A tryptophan flanked by two leucines marks a loop on the target, a flavin reductase like domain-containing protein from Alphaproteobacteria.

The target sequence: MLGARFPARRLQAPFADCVMTDPYRPLKNAFGRFVTGVAVATCANARGGYTAITVNSFTSVSLEPPLVLWCLEVKASSFADFVGAPSYAISILTAAQQPVSERFARHEPAPLAPHEIELWLTGAPVLAERLAGFDCRVVDRHRSGDHLILFGHVMQFDSSDGAPLTYFASRYGKGPLTEISGAGE

The starting 64-residue minibinder: MFVEYELYIKVDGKEQKPEKGQAPEDITEEEKEKLIENRRANAKKKYGPDADIEIRLVRKKDKQ

Co-folded model of the target and the binder:
């Protein structure tokens, strides 16, 4: 929902000119008040390997048909790979997987190895360790400003118990949050 | 629409931990074969091209 690339990271890149400010920082800060989980989106690429990117824009869309979406920045180095792929997977990260999130938030991350993934129905790579996984066929791509929305039809999924990795105000955390009294189910 | 399945994989005679997930109730034989082949291909990359890989997919309702 809030962006395709893990956008609220407050790192100064060496080439990003230390004397310039990000004019979008106030808007990104406001977006960051919406706490999210963290996911890695993955696909098979045309070079015989796999492409991965950390995102916090994953959203469920529909139960019938079972649809999800996420948003990919057009300027991401992974853009062409996801545009070219007929399928993708989403792997929701556990609280223990901050290093996985940081790895795939980088420009040109180290490639996924066979022991780090499982291949399900579509052949898109699902992370071998995950809080939940979604193996998706792409059913629509919609350009919206500086992002591409990727709609997926869920072909297989799983989930496991555990605390999710969270992202709030440009900081990682762990969930679940304490249940508020009187909420009921 | 989805049913629980278990995927059993044996590598060089050794049973691995079963995998559980959700797959379509109406999965076709072609789709089932594709799933098994994808898992076999990944397993050969993990354990070597000469590894003896046996895979069996069991859906929950098929266990009744």
């Amino acid at each position: 929902m809030l962006g395709a690339r893990f956008p609220a990271r407050r790192l100064q890149a060496p080439f990003a000119d230390c004397v310039m400010t990000d004019p979008y920082r106030p808007l990104k800060n406001a977006f960051g008040r919406f706490v999210t989980g963290v996911a890695v989106a993955t696909c098979a690429n045309a070079r015989g390997g796999y492409t991965a990117i950390t995102v916090n824009s994953f959203t469920s869309v529909s139960l019938e048909p079972p649809l999800v979406l996420w948003c990919l920045e057009v300027k991401a180095s992974s853009f062409a790979d996801f545009v070219g792929a007929p399928s993708y997977a989403i792997s929701i990260l556990t609280a223990a997987q901050q290093p996985v999130s940081e790895r795939f938030a980088r420009h040109e991350p180290a490639p996924l190895a066979p022991h780090e993934i499982e291949l399900w129905l579509t052949g898109a790579p699902v992370l071998a360790e995950r809080l939940a996984g979604f193996d998706c066929r792409v059913v629509d791509r919609h350009r919206s400003g500086d992002h591409l929305i990727l709609f997926g039809h869920v072909m297989q999924f799983d989930s496991s118990d555990g605390a999710p990795l969270t992202y709030f105000a440009s900081r990682y955390g762990k969930g679940p949050l304490t249940e508020i009294s009187g909420a009921g189910e | 629409m989805f049913v629980e399945y278990e995927l059993y994989i044996k590598v060089d005679g050794k049973e691995q931990k079963p995998e559980k997930g959700q797959a379509p109730e109406d999965i076709t034989e072609e789709e089932k074969e594709k799933l098994i082949e994808n898992r076999r291909a990944n397993a050969k990359k993990k354990y070597g091209p000469d590894a003896d890989i046996e895979i069996r997919l069991v859906r929950k309702k098929d266990k009744q």

All structures and binding changes here are computed predictions, not measurements. Each variant is made from the running best, initially the starting design. Names such as W120 refer to the target unless marked as the binder's, and swap positions always belong to the binder.

## Variant 1

Q: The swaps are E to N at position 19, Q to V at position 22 and N to F at position 38. The old residues respectively lie near E118, pair with the F157 backbone, and hydrogen-bond to the W120 and L121 backbone. Is the variant predicted to bind less or more avidly than the running best?

A: Less avidly. The model cannot place it reliably. Phenylalanine cannot make asparagine's side-chain hydrogen bonds, which may contribute.

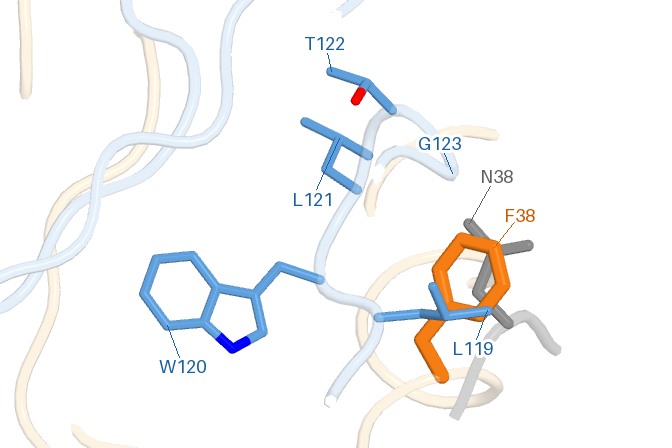
N to F at position 38, with the old side chain gray, the new one orange and target L119 to G123 blue. Throughout, dashed lines are the polar contacts of just the one model drawn; only those that persist from model to model count as bonds in the text.

## Variant 2

Q: This variant has Y to H at position 5, L to E at position 35 and R to N at position 39. The tyrosine hydrogen-bonds to Q156, the leucine rests against W120, L121 and Q156, and the arginine grazes E118 and L119. Would dropping it mean missing a better predicted binder?

A: No, drop it; predicted binding declines sharply. No dependable complex emerges, perhaps because a charge replaces leucine beside hydrophobic residues.

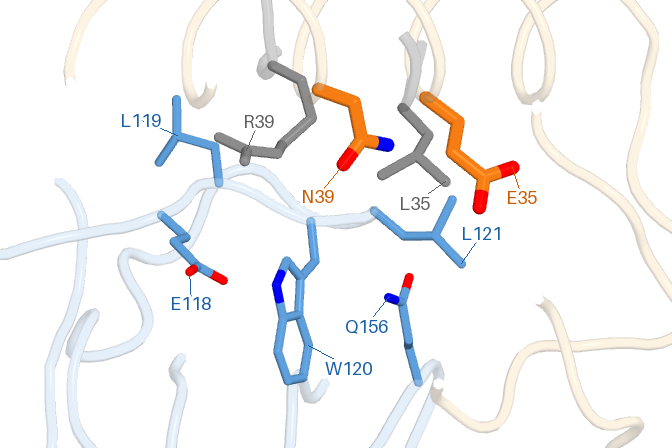
L to E at position 35 and R to N at position 39, with target E118 to L121 and Q156.

## Variant 3

Q: Take K to P at position 20, A to L at position 23 and N to L at position 38. The lysine brushes D158, the alanine brushes Q156, and the asparagine bonds to the W120 loop. Is the predicted effect on affinity enhancing, neutral or detrimental?

A: Detrimental. The binder's placement is uncertain. Proline may distort its second strand, and leucine's side chain cannot hydrogen-bond.

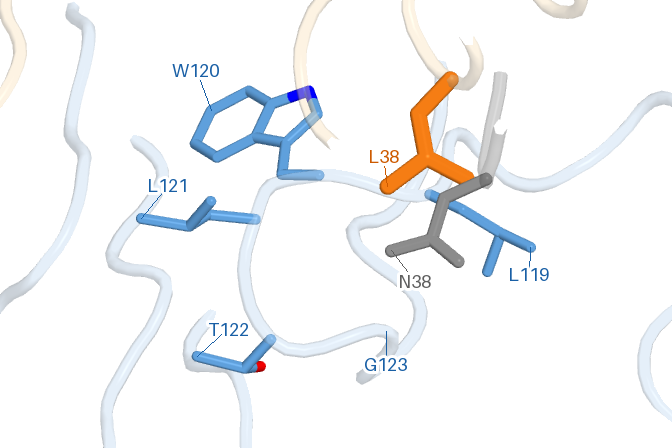
N to L at position 38, with target L119 to G123.

## Variant 4

Q: The swaps are F to Y at position 2, Q to V at position 22 and N to Q at position 38. The phenylalanine sits against P66, V154 and F157, while the other two bond to target backbone. Is binding expected to be less or more avid?

A: Far less avid. The model finds no convincing arrangement. A hydroxyl may suit the hydrophobic patch poorly, or glutamine may be too long at position 38.

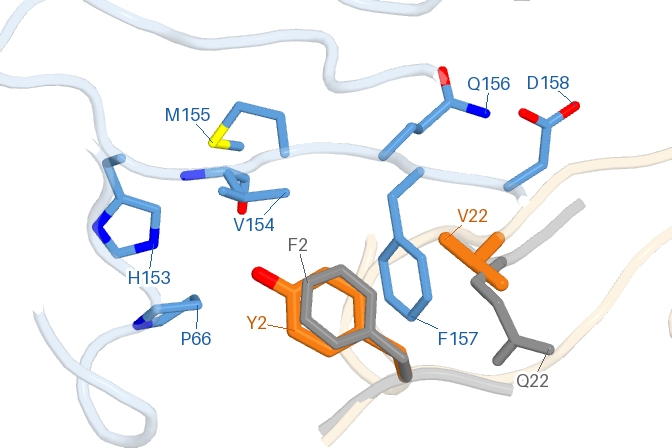
F to Y at position 2 and Q to V at position 22, overlaid on the earlier pose beside target P66, V154 and F157.

## Variant 5

Q: Here are G to R at position 21, Q to N at position 22 and N to S at position 42. The glycine skims F157 and D158, the glutamine pairs with F157, and the asparagine contacts L119. Would dropping this variant forfeit a predicted gain?

A: Yes, keep it; predicted binding is far better, and it becomes the running best. The arginine forms a salt bridge with E118 and lies against W120, though near the positive R130. The new asparagine and serine hydrogen-bond to the backbone of F157 and L119 respectively, while binder Y5 loses its bond to Q156. The added polar contacts plausibly help, but no single swap can be credited.

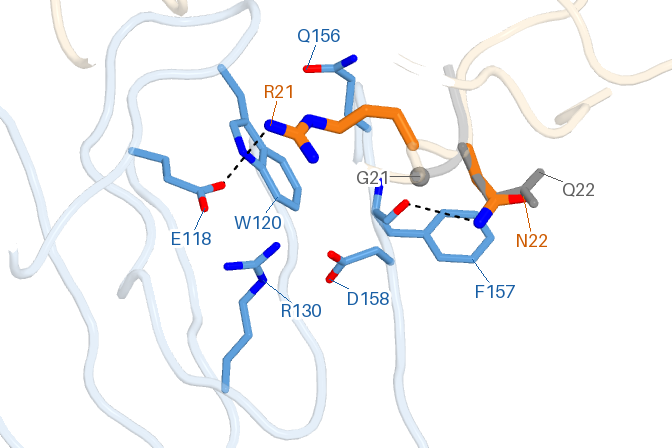
G to R at position 21 and Q to N at position 22, with target E118, W120, R130 and F157.

## Variant 6

Q: Consider F to M at position 2, A to K at position 41 and V to I at position 58. Only the phenylalanine has steady contacts, with P66, V154 and F157. Classify the predicted effect: enhancing, neutral or detrimental?

A: Enhancing, and this becomes the running best. Methionine keeps those contacts and adds Q156, the lysine grazes L119, and the isoleucine makes no steady contact. Salt bridges appear from binder R21 to D158 and binder R39 to E118, suggesting that the whole interface settles differently.

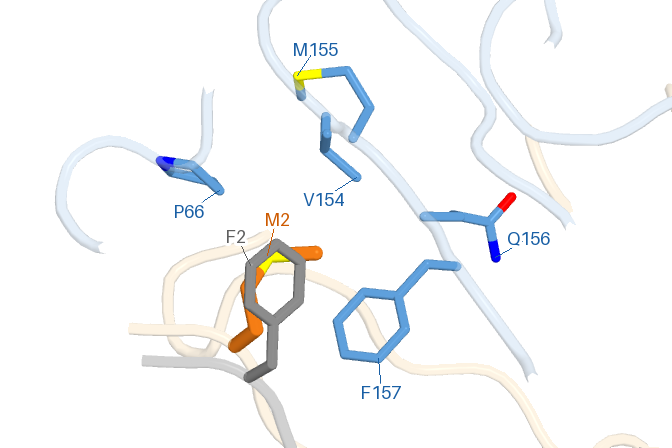
F to M at position 2, with target P66 and V154 to F157.

## Variant 7

Q: The swaps are R to K at position 21 and R to L at position 39. Both arginines form salt bridges with E118, and the first also reaches D158 and W120. Is the variant predicted to bind less or more avidly?

A: Far less avidly. It has no reliable docking position, possibly because E118 loses both arginine partners.

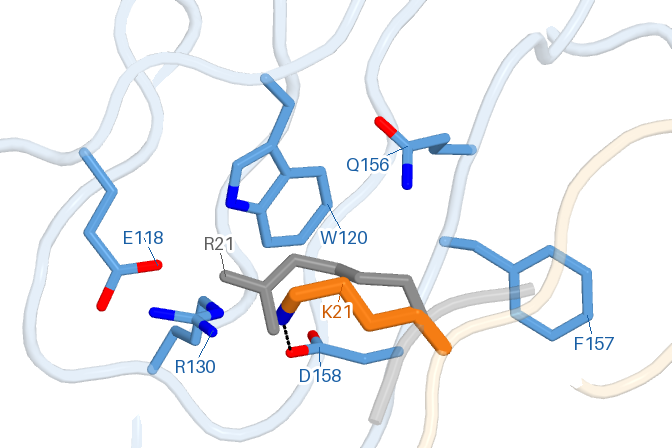
R to K at position 21, with target E118, W120 and D158.

## Variant 8

Q: This variant has E to Y at position 19, E to S at position 31 and N to Y at position 38. The first glutamate lies near E118, the second contacts L121 and pairs with R137, and the asparagine bonds to the loop backbone. Would dropping it mean missing a better predicted binder?

A: No; predicted binding falls steeply. The tyrosine at position 38 lies along the loop without those hydrogen bonds, and serine loses the R137 salt bridge. These losses probably outweigh any relief of repulsion near E118.

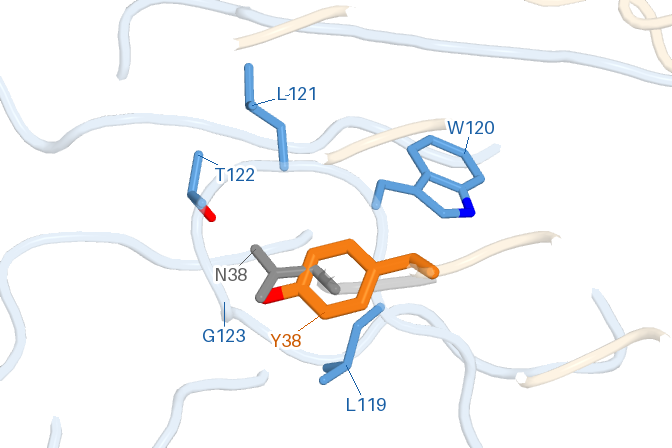
N to Y at position 38, with target L119 to G123.

## Variant 9

Q: Take R to Y at position 21, N to T at position 38 and K to L at position 41. The arginine bridges E118 and D158, the asparagine bonds to the loop, and the lysine grazes L119. Is the predicted effect enhancing, neutral or detrimental?

A: Strongly detrimental. The model cannot settle on a complex, perhaps because two polar anchors change together.

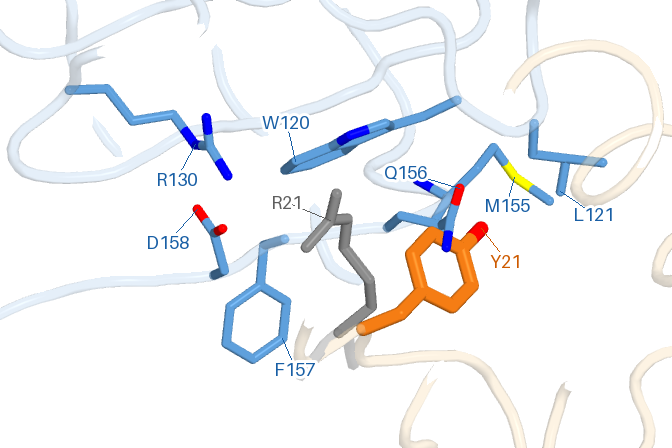
R to Y at position 21, overlaid on the earlier pose beside target W120, R130 and D158.

## Variant 10

Q: The swaps are E to D at position 31 and N to H at position 38. The glutamate meets L121 and R137, and the asparagine bonds to the W120 and L121 backbone. Is predicted binding less or more avid?

A: About equally avid, so the running best stands. Aspartate keeps the salt bridge, and histidine keeps both hydrogen bonds and adds one to the G123 backbone. Preserving these interactions likely explains the tolerance.

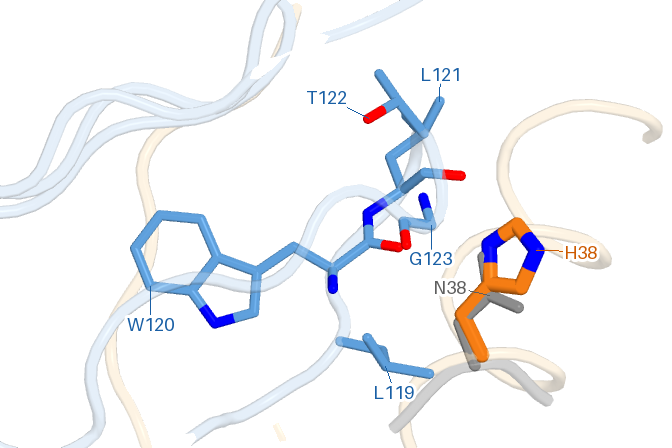
N to H at position 38, with target L119 to G123.

## Variant 11

Q: Here are R to K at position 21 and E to W at position 31. The arginine pairs with E118 and D158, the glutamate with R137. Would dropping this variant forfeit a predicted gain?

A: No; modelled binding is much weaker. Lysine retains W120 and D158 but misses E118, while tryptophan contacts L121 and Q156 without pairing with R137. The two lost salt bridges are a likely cause.

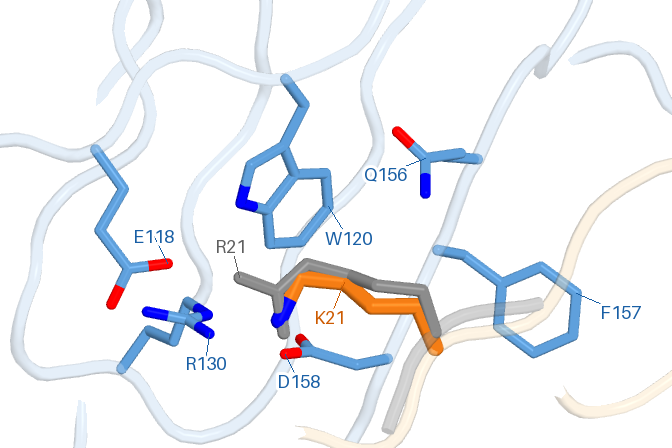
R to K at position 21, with target E118, W120 and D158.

## Variant 12

Q: Consider N to R at position 22 and L to M at position 35. The asparagine pairs with F157, and the leucine touches L121 and Q156. Classify the predicted effect: enhancing, neutral or detrimental?

A: Neutral, and neither swap is kept. Both new residues retain those contacts, probably because the F157 bond uses only backbone and methionine resembles leucine.

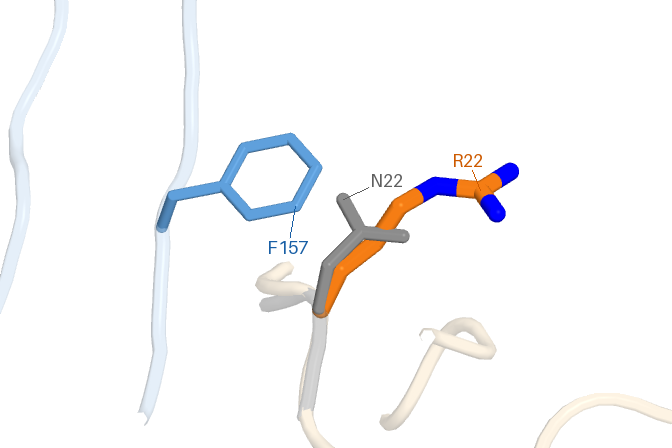
N to R at position 22, with target F157.

## Variant 13

Q: The swaps are E to D at position 19, K to F at position 20 and K to D at position 34. The old residues respectively lie near E118, brush D158 and rest on L121. Is binding expected to be less or more avid?

A: Far less avid. Contacts at positions 19 and 20 change little, but position 34 nearly leaves L121, and binder R39 loses its E118 salt bridge. A more negative binder may suit this acidic patch poorly.

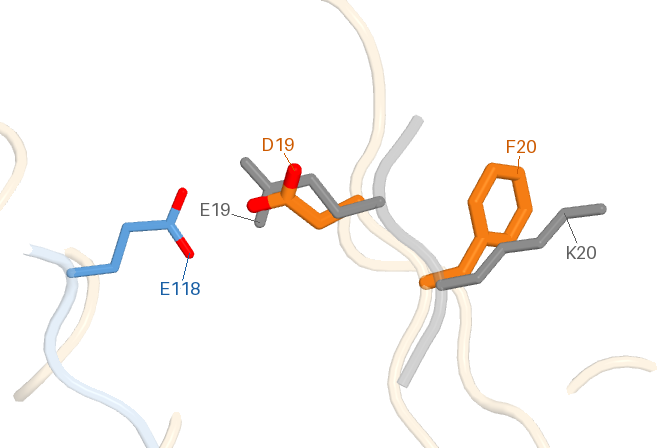
E to D at position 19 and K to F at position 20, with target E118.

## Variant 14

Q: This variant has K to R at position 34 and R to Y at position 39. The lysine rests on L121, and the arginine bonds to E118 and the L119 backbone. Would dropping it mean missing a better predicted binder?

A: No; predicted binding declines greatly. The new arginine only skims L121. Tyrosine contacts W120 and hydrogen-bonds to Q156, which apparently cannot make up for the lost interactions.

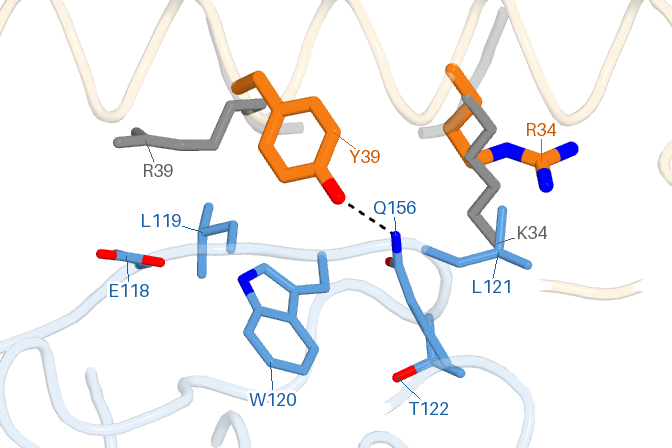
R to Y at position 39 and K to R at position 34, with target E118 to T122 and Q156.

## Variant 15

Q: Take R to Y at position 21, N to W at position 22 and K to E at position 34. The arginine meets E118, W120 and D158, the asparagine F157, and the lysine L121. Is the predicted effect enhancing, neutral or detrimental?

A: Strongly detrimental. Tryptophan preserves the F157 pairing, but tyrosine contacts only Q156 and glutamate hardly reaches L121. The missing salt bridges probably contribute.

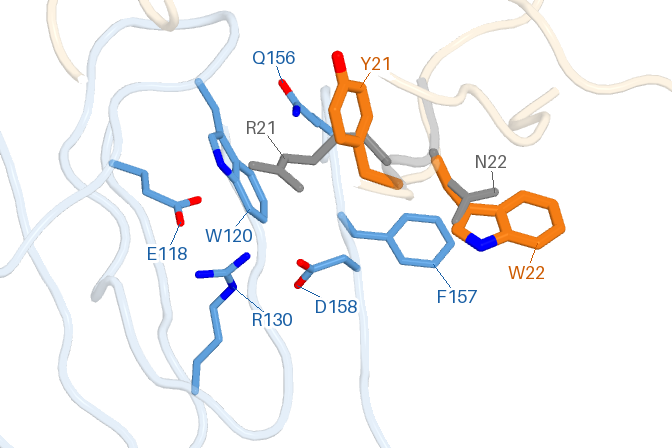
R to Y at position 21 and N to W at position 22, with target E118, W120, Q156 and F157.

## Variant 16

Q: The swaps are R to M at position 21, E to F at position 31 and K to R at position 34. The arginine pairs with E118 and D158, the glutamate pairs with R137, and the lysine touches L121. Is predicted binding less or more avid?

A: Far less avid. Methionine lies against Q156 and the other two against L121. Nonpolar contact seems a poor substitute for these charge pairs.

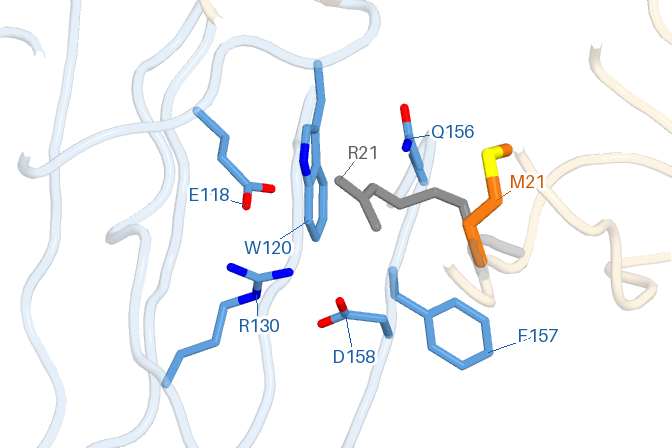
R to M at position 21, with target E118, W120 and Q156.

## Variant 17

Q: Here are N to K at position 22 and S to F at position 42. The asparagine pairs with F157, while the serine touches E118 and bonds to the L119 backbone. Would dropping this variant forfeit a predicted gain?

A: No; computed binding is far poorer, with no trustworthy placement. Since position 22 accepts arginine in variant 12, the likelier cause is phenylalanine crowding the loop and removing serine's hydrogen bond.

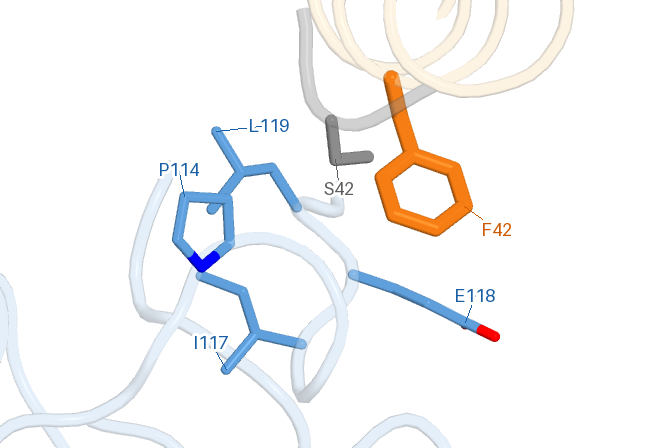
S to F at position 42, with target P114 and I117 to L119.

## Variant 18

Q: Consider K to A at position 45 and K to V at position 46. The first lysine touches P114 and hydrogen-bonds to Y50, while the second has no steady contact. Classify the predicted effect: enhancing, neutral or detrimental?

A: Enhancing, and this becomes the running best. Alanine keeps the P114 contact without the Y50 bond, and valine settles against H115. Compact nonpolar side chains may fit this surface better than long, charged ones.

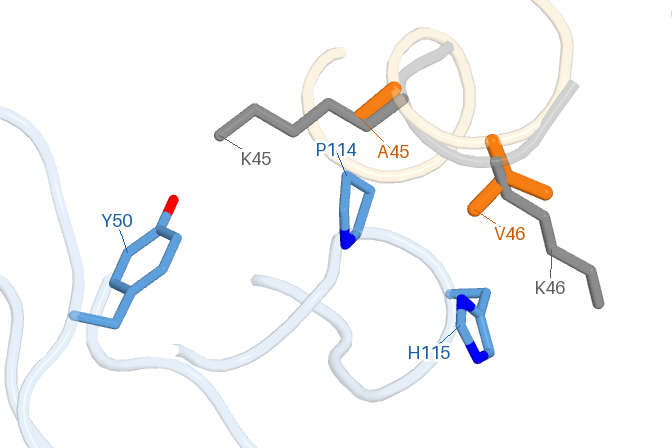
K to A at position 45 and K to V at position 46, with target Y50, P114 and H115.

## What the target wants

Variant 18 is the overall best, and is predicted to bind far better than the start. It carries the swaps of variants 5, 6 and 18.

Its sequence: MMVEYELYIKVDGKEQKPEKRNAPEDITEEEKEKLIENRRKSAKAVYGPDADIEIRLIRKKDKQ

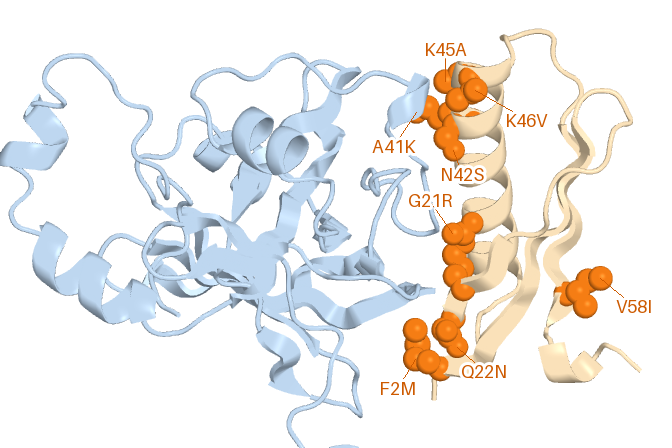
The final complex, with the target pale blue, the binder pale orange and side chains that differ from the start as orange spheres.

On the binder's strands, the predictions favor methionine at position 2 against P66 and V154 to F157, arginine at 21 against E118 and W120, and backbone pairing from 22 to F157. Along its helix, they favor an acid at 31 for R137, lysine at 34 and leucine or methionine at 35 for L121, and arginine at 39 for E118. Asparagine or histidine at 38 and serine at 42 bond to the loop backbone, while small nonpolar residues at 45 and 46 meet P114 and H115.

The predictions argue against replacing either arginine, removing the acid at 31, placing acids at 34 or 35, adding bulk at 42, or giving up the hydrogen bonds at 38. Because every variant combines swaps, each preference remains an inference.